Engineer: The target is a cation transporter from the Bacteroidota/Chlorobiota group: MTEILSISGMSCQGCVASVQKAISRLPVEKAEVEIGKAMVEFDESKVTHHQLVEVIEDAGFEVAATW

The starting design is an antibody Fv: VH: EVQLQQFGAELVKPGASVKISCKASGYTSTRHFMDWVKQSHGKSLEWIGDIIPRSGNAVYNQKFKGKATLTVDKSSSTAYMELRSLTSEDTAIYYCARDGDGDDAHWGQGTSVTVSS VL: DIVMTQSPSSLSVSAGEKVTMSCKSSQSLLSELSKINFLAWYQQKPGQPPKLLISGASTRASGVPDRFTGSGSGTDFTLTISSVQAEDLAVYYCQNILGPPFTFGAGTKLELK

The predicted pose of the binder on its target:
Amino acid sequence: MTEILSISGMSCQGCVASVQKAISRLPVEKAEVEIGKAMVEFDESKVTHHQLVEVIEDAGFEVAATW
Amino acid sequence: EVQLQQFGAELVKPGASVKISCKASGYTSTRHFMDWVKQSHGKSLEWIGDIIPRSGNAVYNQKFKGKATLTVDKSSSTAYMELRSLTSEDTAIYYCARDGDGDDAHWGQGTSVTVSS
Amino acid sequence: DIVMTQSPSSLSVSAGEKVTMSCKSSQSLLSELSKINFLAWYQQKPGQPPKLLISGASTRASGVPDRFTGSGSGTDFTLTISSVQAEDLAVYYCQNILGPPFTFGAGTKLELK
């Protein structure tokens, strides 16, 4: 599946790299990150939404509340 | 100002283990990765793995799985790397480096590990 | 693993000369969404740890002189020193920041005549 995450606390290019690095800790199929959001393609049997949020927040960013 | 303090040199025998430290000081941001990098004498740099100090979550380069173990002690702001089953191929300088908060990357001075044959 | 190939392995130039060095990745480091290249350049002077020079292929780190310029995109990257100074004697490394693993090139050694 593909999920778009809204991410706050990102103000610079280094922040994009940090979010990318955080997501790469999980066995996702693809991740594209820009200031304010990430688009993540993953297999729901291998990676959960909660895991994605957790790695991003551990790196010091905030994922917007679930809609 | 951020500083990463690494200590000295370690002379160890083949088959032993060594645990090297990296103490962070300066400002209080805890939202970083702590990377560990190997440099054999006169050779390039190899990324060993990283750890998120906030959670203790570590990820390793496949080449170093089973060789290196990364941990943190949050109360002392100290990251550790343990290298086990040492051989002469483990003789190198080991750096810790910090990134992830919008400042420039900061590197420790390195710990020289020498495995005597 | 993404392989990073640097060339040349060494350069010998006089102070004031322009220097270019190449870094090539086995896979694209360009993010199509952000248009950021996940590539860093480091300077390592003798007896010192590496120091970040360039992030995102082209953004100078704080305190890095204007004579250092990073360029390129995708798989082909260049570091240029517009007028080499004596203090620029070092080995220069590129690193893949897309990873993992976050692999380094073998380095380009800059020597002054």
């Amino acid at each position: 599946m593909t999920e778009i995450l809204s991410i706050s606390g990102m103000s610079c290019q280094g922040c994009v790299a940090s979010v990318q690095k955080a997501i790469s800790r999980l066995p996702v199929e693809k991740a594209e990150v820009e200031i304010g959001k990430a688009m993540v393609e993953f297999d729901e049997s291998k990676v959960t939404h909660h895991q994605l949020v957790e790695v991003i927040e551990d790196a010091g960013f905030e994922v917007a509340a679930t809609w | 100002e951020v500083q990463l303090q690494q200590f000295g040199a370690e002379l160890v025998k083949p088959g032993a283990s060594v645990k090297i430290s990296c103490k962070a000081s300066g400002y209080t941001s805890t939202r970083h990765f702590m990377d560990w990098v190997k440099q054999s004498h006169g050779k390039s740099l190899e990324w060993i793995g990283d750890i998120i100090p906030r959670s203790g979550n570590a990820v390793y380069n496949q080449k170093f799985k089973g060789k290196a173990t990364l941990t943190v002690d949050k109360s002392s702001s100290t990251a550790y790397m343990e290298l086990r089953s040492l051989t002469s191929e483990d003789t190198a300088i080991y750096y810790c480096a910090r990134d992830g908060d919008g400042d420039d990357a900061h590197w420790g001075q390195g710990t020289s590990v020498t495995v005597s044959s | 693993d993404i392989v990073m190939t640097q060339s040349p392995s060494s350069l010998s130039v006089s102070a004031g000369e322009k220097v270019t060095m190449s870094c090539k990745s086995s896979q694209s480091l360009l993010s199509e969404l952000s248009k950021i290249n996940f590539l860093a350049w480091y300077q390592q002077k003798p007896g010192q740890p590496p120091k970040l020079l360039i992030s995102g292929a082209s953004t100078r780190a704080s305190g890095v002189p204007d004579r250092f310029t990073g360029s390129g995109s995708g798989t082909d990257f260049t570091l240029t020193i517009s007028s080499v100074q004596a203090e620029d004697l070092a080995v220069y490394y590129c690193q893949n920041i897309l990873g993992p693993p976050f692999t380094f090139g073998a380095g380009t050694k800059l020597e002054l005549k």

How does it sit?

Analyst: Every structure and effect on binding here is computed rather than measured. Numbering is sequential along each chain; H: and L: mark the heavy and light chains, and unprefixed residues are the target's.

H:F33 lies against the helix carrying K21 and R25. H:D35, H:D50 and H:D99 form salt bridges with K21, and H:D50 also pairs with R25. Light-chain side chains cover Q13, V16, A17 and Q20, while L:S31 through L:S34 hydrogen-bond to the strand around E32.

Engineer: Framework residue L:S55 grazes Q13. What does S to H at position L:55 do?

Analyst: It is computed to be neutral. Histidine also only skims Q13, apparently adding little. Only favored mutations carry forward, so serine stays.

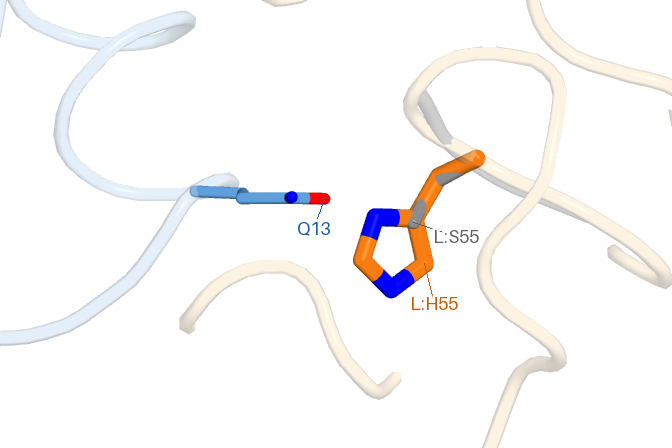
S to H at L:55 near Q13, with the old side chain gray, the new one orange and target residues blue. Here and below, any dashes link polar atoms that lie close in one sampled model; the description keeps to bonds found in a majority of the models.

Engineer: In CDR-L3, L:F102 rests against K21. What about F to Y at position L:102?

Analyst: The calculation favors it, making this the best design so far. Tyrosine keeps the K21 contact, while some heavy-chain interactions, including the H:D99 salt bridge, disappear. The contacts don't explain the gain.

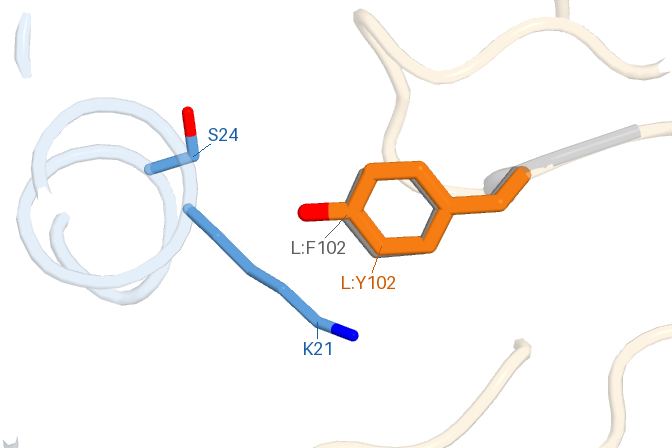
F to Y at L:102, with K21 and S24.

Engineer: In CDR-L1, L:E32 hydrogen-bonds through its backbone to the target's E32, placing like charges close together. And E to I at position L:32?

Analyst: The calculation is indifferent. The backbone bond survives, the like-charge pairing goes and H:D99 regains K21. The backbone probably matters more here than the side chain.

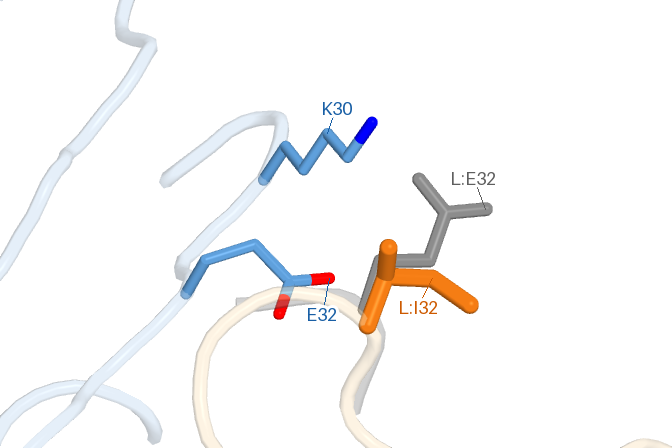
E to I at L:32, beside target K30 and E32.

Engineer: In CDR-H1, H:H32 touches F61, and H:F33 covers S18, K21, A22, R25 and A59. How does H to V at position H:32 fare with F to E at position H:33?

Analyst: That mutant is disfavored by the calculation. Valine makes no lasting contact. Glutamate pairs with K21 and R25 but gives up most of the ring's packing, and H:D50 loses K21. Extra charge may be a poor substitute for an aromatic surface, though neither mutation is isolated.

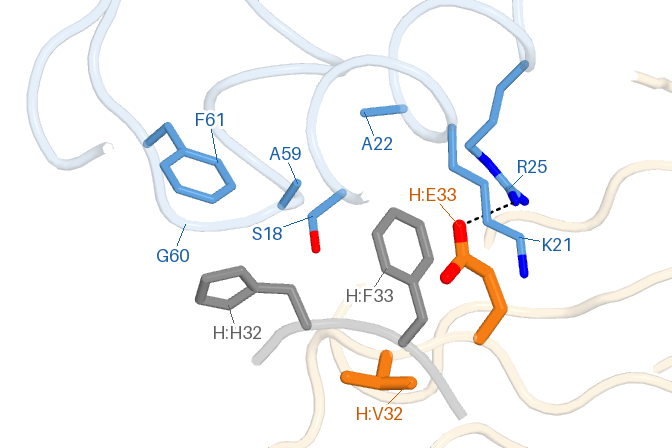
H to V at H:32 and F to E at H:33, with K21, R25, A59 and F61.

Engineer: L:I36 in CDR-L1 contacts Q13 and V16. What of I to L at position L:36?

Analyst: It is computed to be neutral. Leucine covers the same residues, as expected of a similarly sized hydrophobe, and the H:D99 bridge returns.

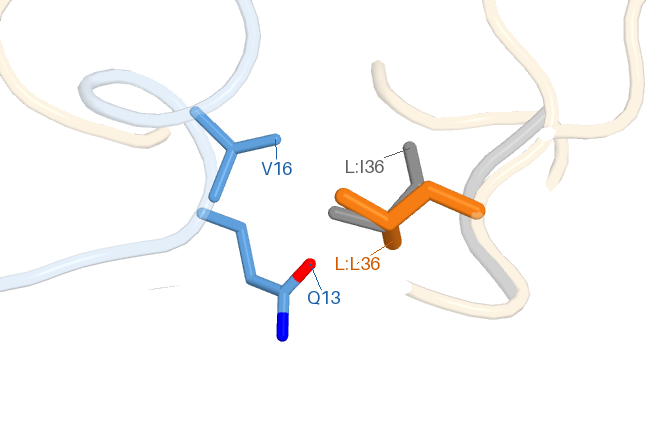
I to L at L:36, against Q13 and V16.

Engineer: H:H32 leans on F61, and L:T59 in CDR-L2 now just brushes Q13. Suppose H to S at position H:32 comes with T to N at position L:59?

Analyst: The pair is neither favored nor disfavored. Serine grazes A59, asparagine hydrogen-bonds to Q13, and H:R31 takes over the F61 contact, perhaps compensating for the missing histidine.

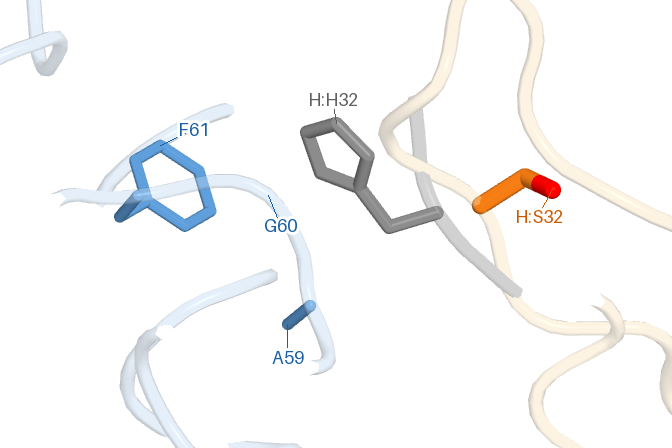
H to S at H:32, near A59, G60 and F61.

Engineer: H:D50 in CDR-H2 bridges to K21 and R25. What happens with D to N at position H:50?

Analyst: It is computed to be unfavorable. Asparagine offers just a hydrogen bond to R25, and the returning H:D99 bridge doesn't make up the difference. Since the shape hardly changes, the lost negative charge is the likely cause.

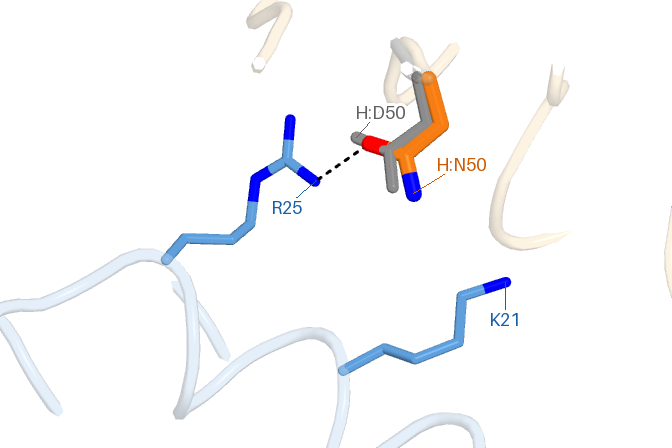
D to N at H:50, facing K21 and R25.

Engineer: H:V59 in CDR-H2 touches R25, and L:E32 has its backbone bond to E32. How about V to Q at position H:59 plus E to T at position L:32?

Analyst: The calculation puts it level with the best design so far. Both contacts persist, suggesting tolerant positions, and a new hydrogen bond from L:Y102 to S24 brings no evident benefit.

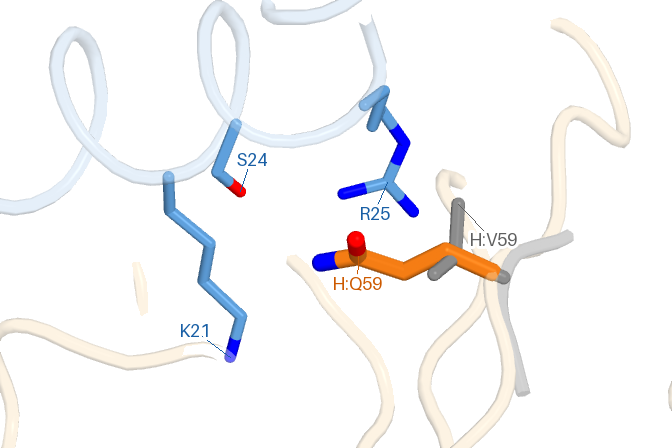
V to Q at H:59, with K21, S24 and R25.

Engineer: And T to N at position L:59 alone, where threonine brushes Q13?

Analyst: It is computed to be neutral. This time asparagine has no stable contact, so its bond to Q13 seems marginal.

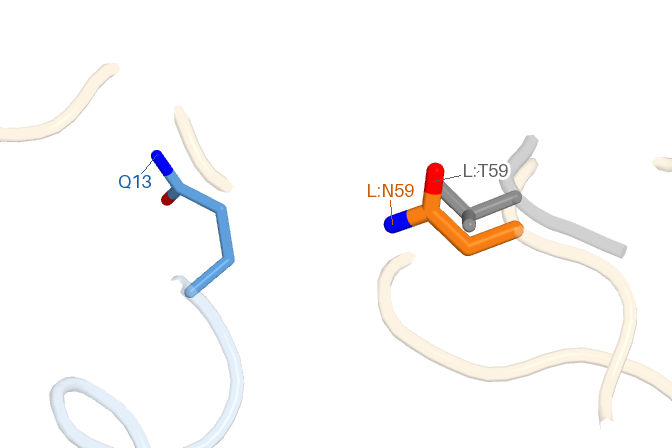
T to N at L:59, near Q13.

Engineer: What about H to F at position H:32, replacing the histidine against F61?

Analyst: The calculation shows no preference. Phenylalanine only skims A59, as serine does, which suggests that histidine's F61 contact is dispensable.

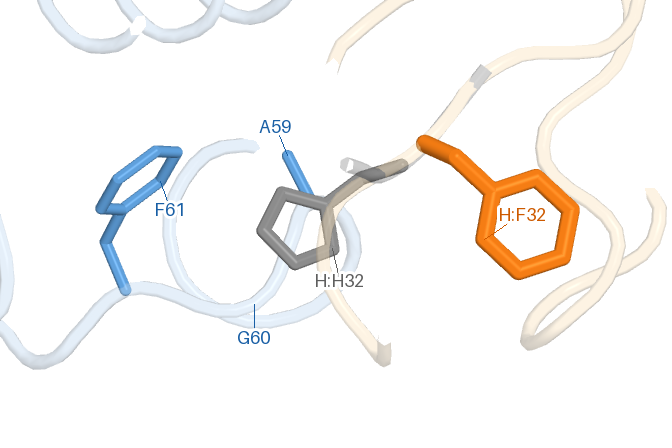
H to F at H:32, with A59, G60 and F61.

Engineer: H:D50 pairs with K21 and R25, and H:V59 lies against R25. What follows from D to W at position H:50 with V to W at position H:59?

Analyst: The mutant is strongly disfavored by the calculation. Both rings touch R25, and H:W50 touches K21, but the aspartate's salt bridges vanish and H:I52 loses R25. Lost charge and crowding could both contribute.

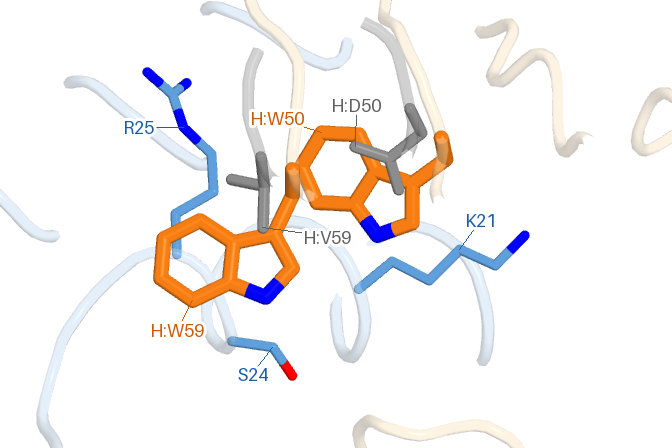
D to W at H:50 and V to W at H:59, around K21, S24 and R25.

Engineer: H:D101 in CDR-H3 has no consistent target contact. What does D to K at position H:101 do?

Analyst: It is computed to be favorable and joins L:Y102 in the best design so far. Lysine hydrogen-bonds to the G60 backbone and lies along G60 and F61, while H:R31 gains contacts with E57, D58 and G60. A long hydrogen-bond donor probably reaches a carbonyl that aspartate cannot use.

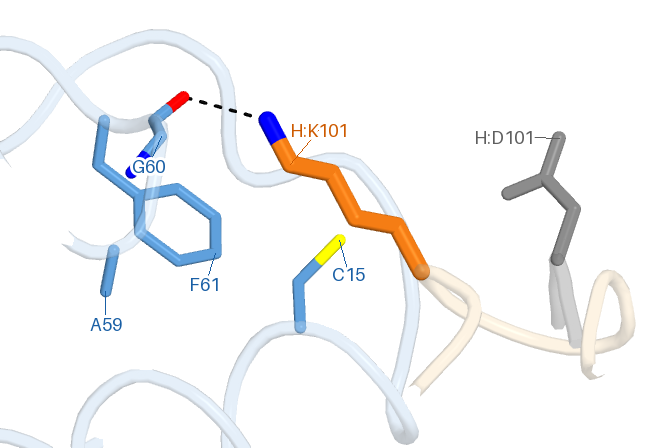
D to K at H:101, with C15, A59, G60 and F61.

Engineer: On that background, how does I to L at position L:36 fare against Q13 and V16?

Analyst: Again the calculation is indifferent. Leucine preserves both contacts, so the isomers look interchangeable.

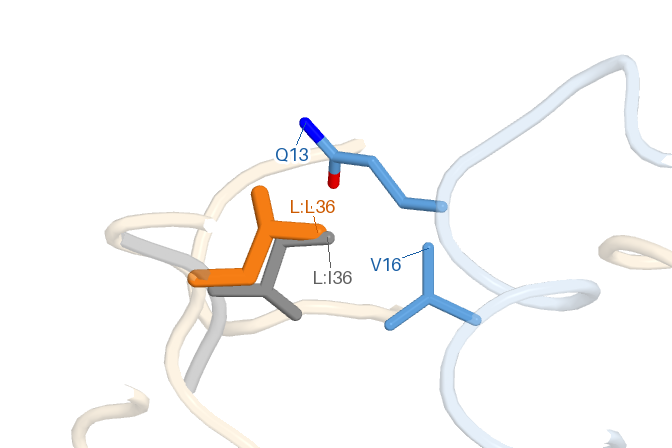
I to L at L:36, beside Q13 and V16.

Engineer: Nearby, L:F38 covers V16, A17 and Q20. What if F to Y at position L:38 accompanies I to L at position L:36?

Analyst: Together they are computed to be neutral. Both keep their packing, and tyrosine adds a hydrogen bond to Q20, which may merely replace one to water.

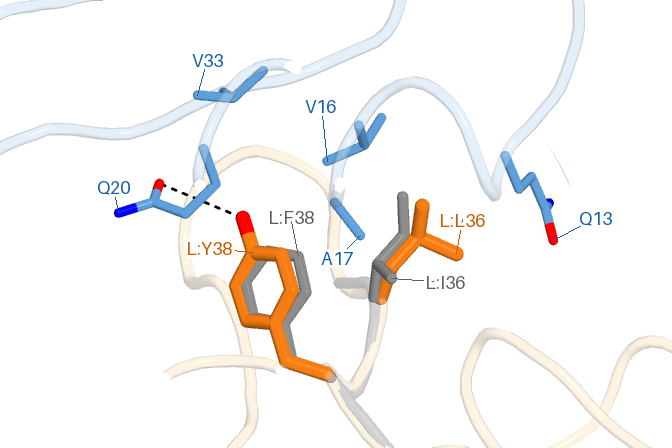
F to Y at L:38 and I to L at L:36, with Q13, V16, A17 and Q20.

Engineer: H:R31 in CDR-H1 now bonds to the backbones of E57, G60 and F61, touches D58 and forms a salt bridge with E62. What about R to D at position H:31?

Analyst: The calculation disfavors it. Aspartate retains only packing against G60, and H:K101 loses its own packing there. A short acid probably suits this acidic stretch poorly.

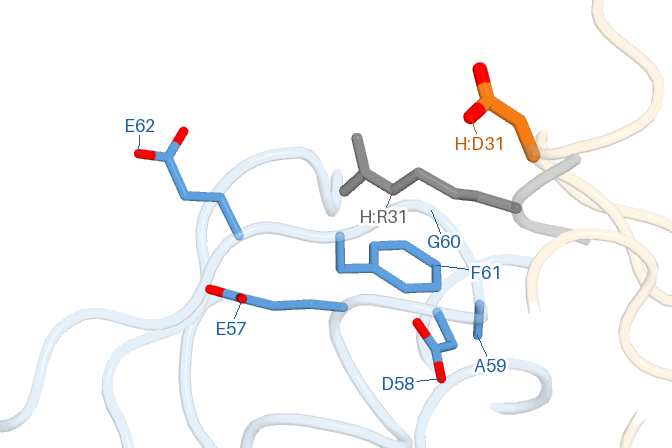
R to D at H:31, along E57 through E62.

Engineer: H:A105 in CDR-H3 has no lasting contact, while L:F38 sits on V16, A17 and Q20. And A to P at position H:105 with F to Y at position L:38?

Analyst: This mutant is favored by the calculation, and both mutations enter the best design so far. Proline also stays off the target, tyrosine hydrogen-bonds to Q20, L:L98 meets Q20, and the H:G102 backbone bonds to S18. Since tyrosine is neutral in the earlier pairing, proline may help by shaping CDR-H3, but no mutant tests it alone.

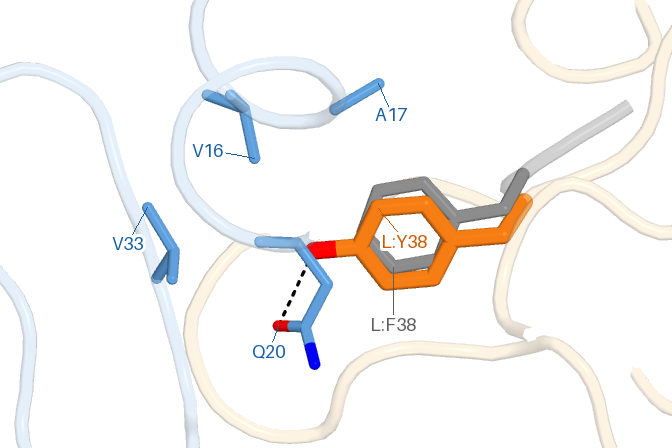
F to Y at L:38, with V16, A17, Q20 and V33.

Engineer: H:R31 still engages the stretch from E57 to E62, and L:I36 touches Q13 and V16. What does R to D at position H:31 do alongside I to L at position L:36?

Analyst: It is computed to be neutral, so neither is kept. Aspartate just grazes A59 and G60, leucine keeps only V16, and H:R54 loses its salt bridge to D58. The contacts don't explain this tolerance; arginine's value may depend on the surrounding sequence.

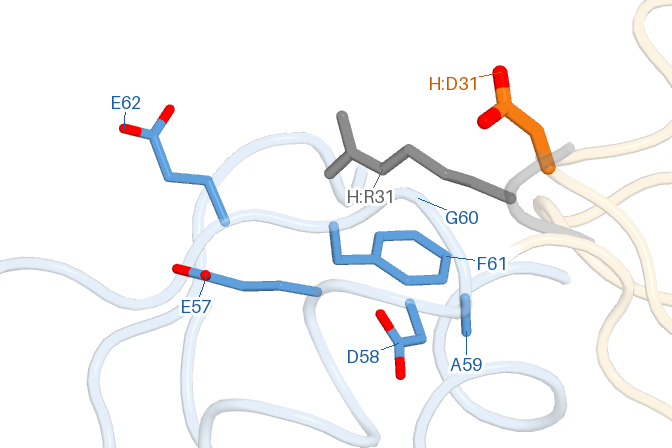
R to D at H:31, beside E57 through E62.

Engineer: Which design is best overall?

Analyst: The one carrying H:K101, H:P105, L:Y38 and L:Y102: VH: EVQLQQFGAELVKPGASVKISCKASGYTSTRHFMDWVKQSHGKSLEWIGDIIPRSGNAVYNQKFKGKATLTVDKSSSTAYMELRSLTSEDTAIYYCARDGKGDDPHWGQGTSVTVSS VL: DIVMTQSPSSLSVSAGEKVTMSCKSSQSLLSELSKINYLAWYQQKPGQPPKLLISGASTRASGVPDRFTGSGSGTDFTLTISSVQAEDLAVYYCQNILGPPYTFGAGTKLELK

It is strongly favored over the start by the calculation, and its interface is predicted with confidence.

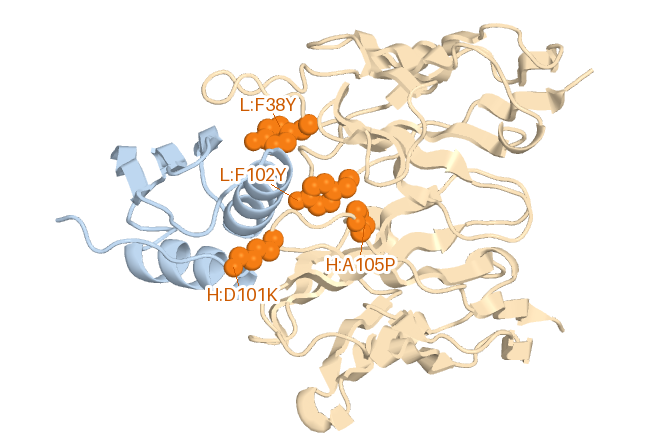
The final complex, with the target pale blue, the binder pale orange and side chains that differ from the start as orange spheres.

Engineer: What does this target want from a binder?

Analyst: The predictions favor acids around K21 and R25, especially H:D50, beside an aromatic H:F33. Toward G60 and F61 they favor a long, positive side chain at H:101 and, depending on background, at H:31. They prefer tyrosine at L:102, and proline at H:105 together with tyrosine at L:38. The substitutions at H:32, L:32, L:36, L:55 and L:59 show no computed benefit. For predicted affinity, avoid neutralizing H:D50, putting bulky rings at both H:50 and H:59, or trading the rings at H:32 and H:33 for valine and glutamate.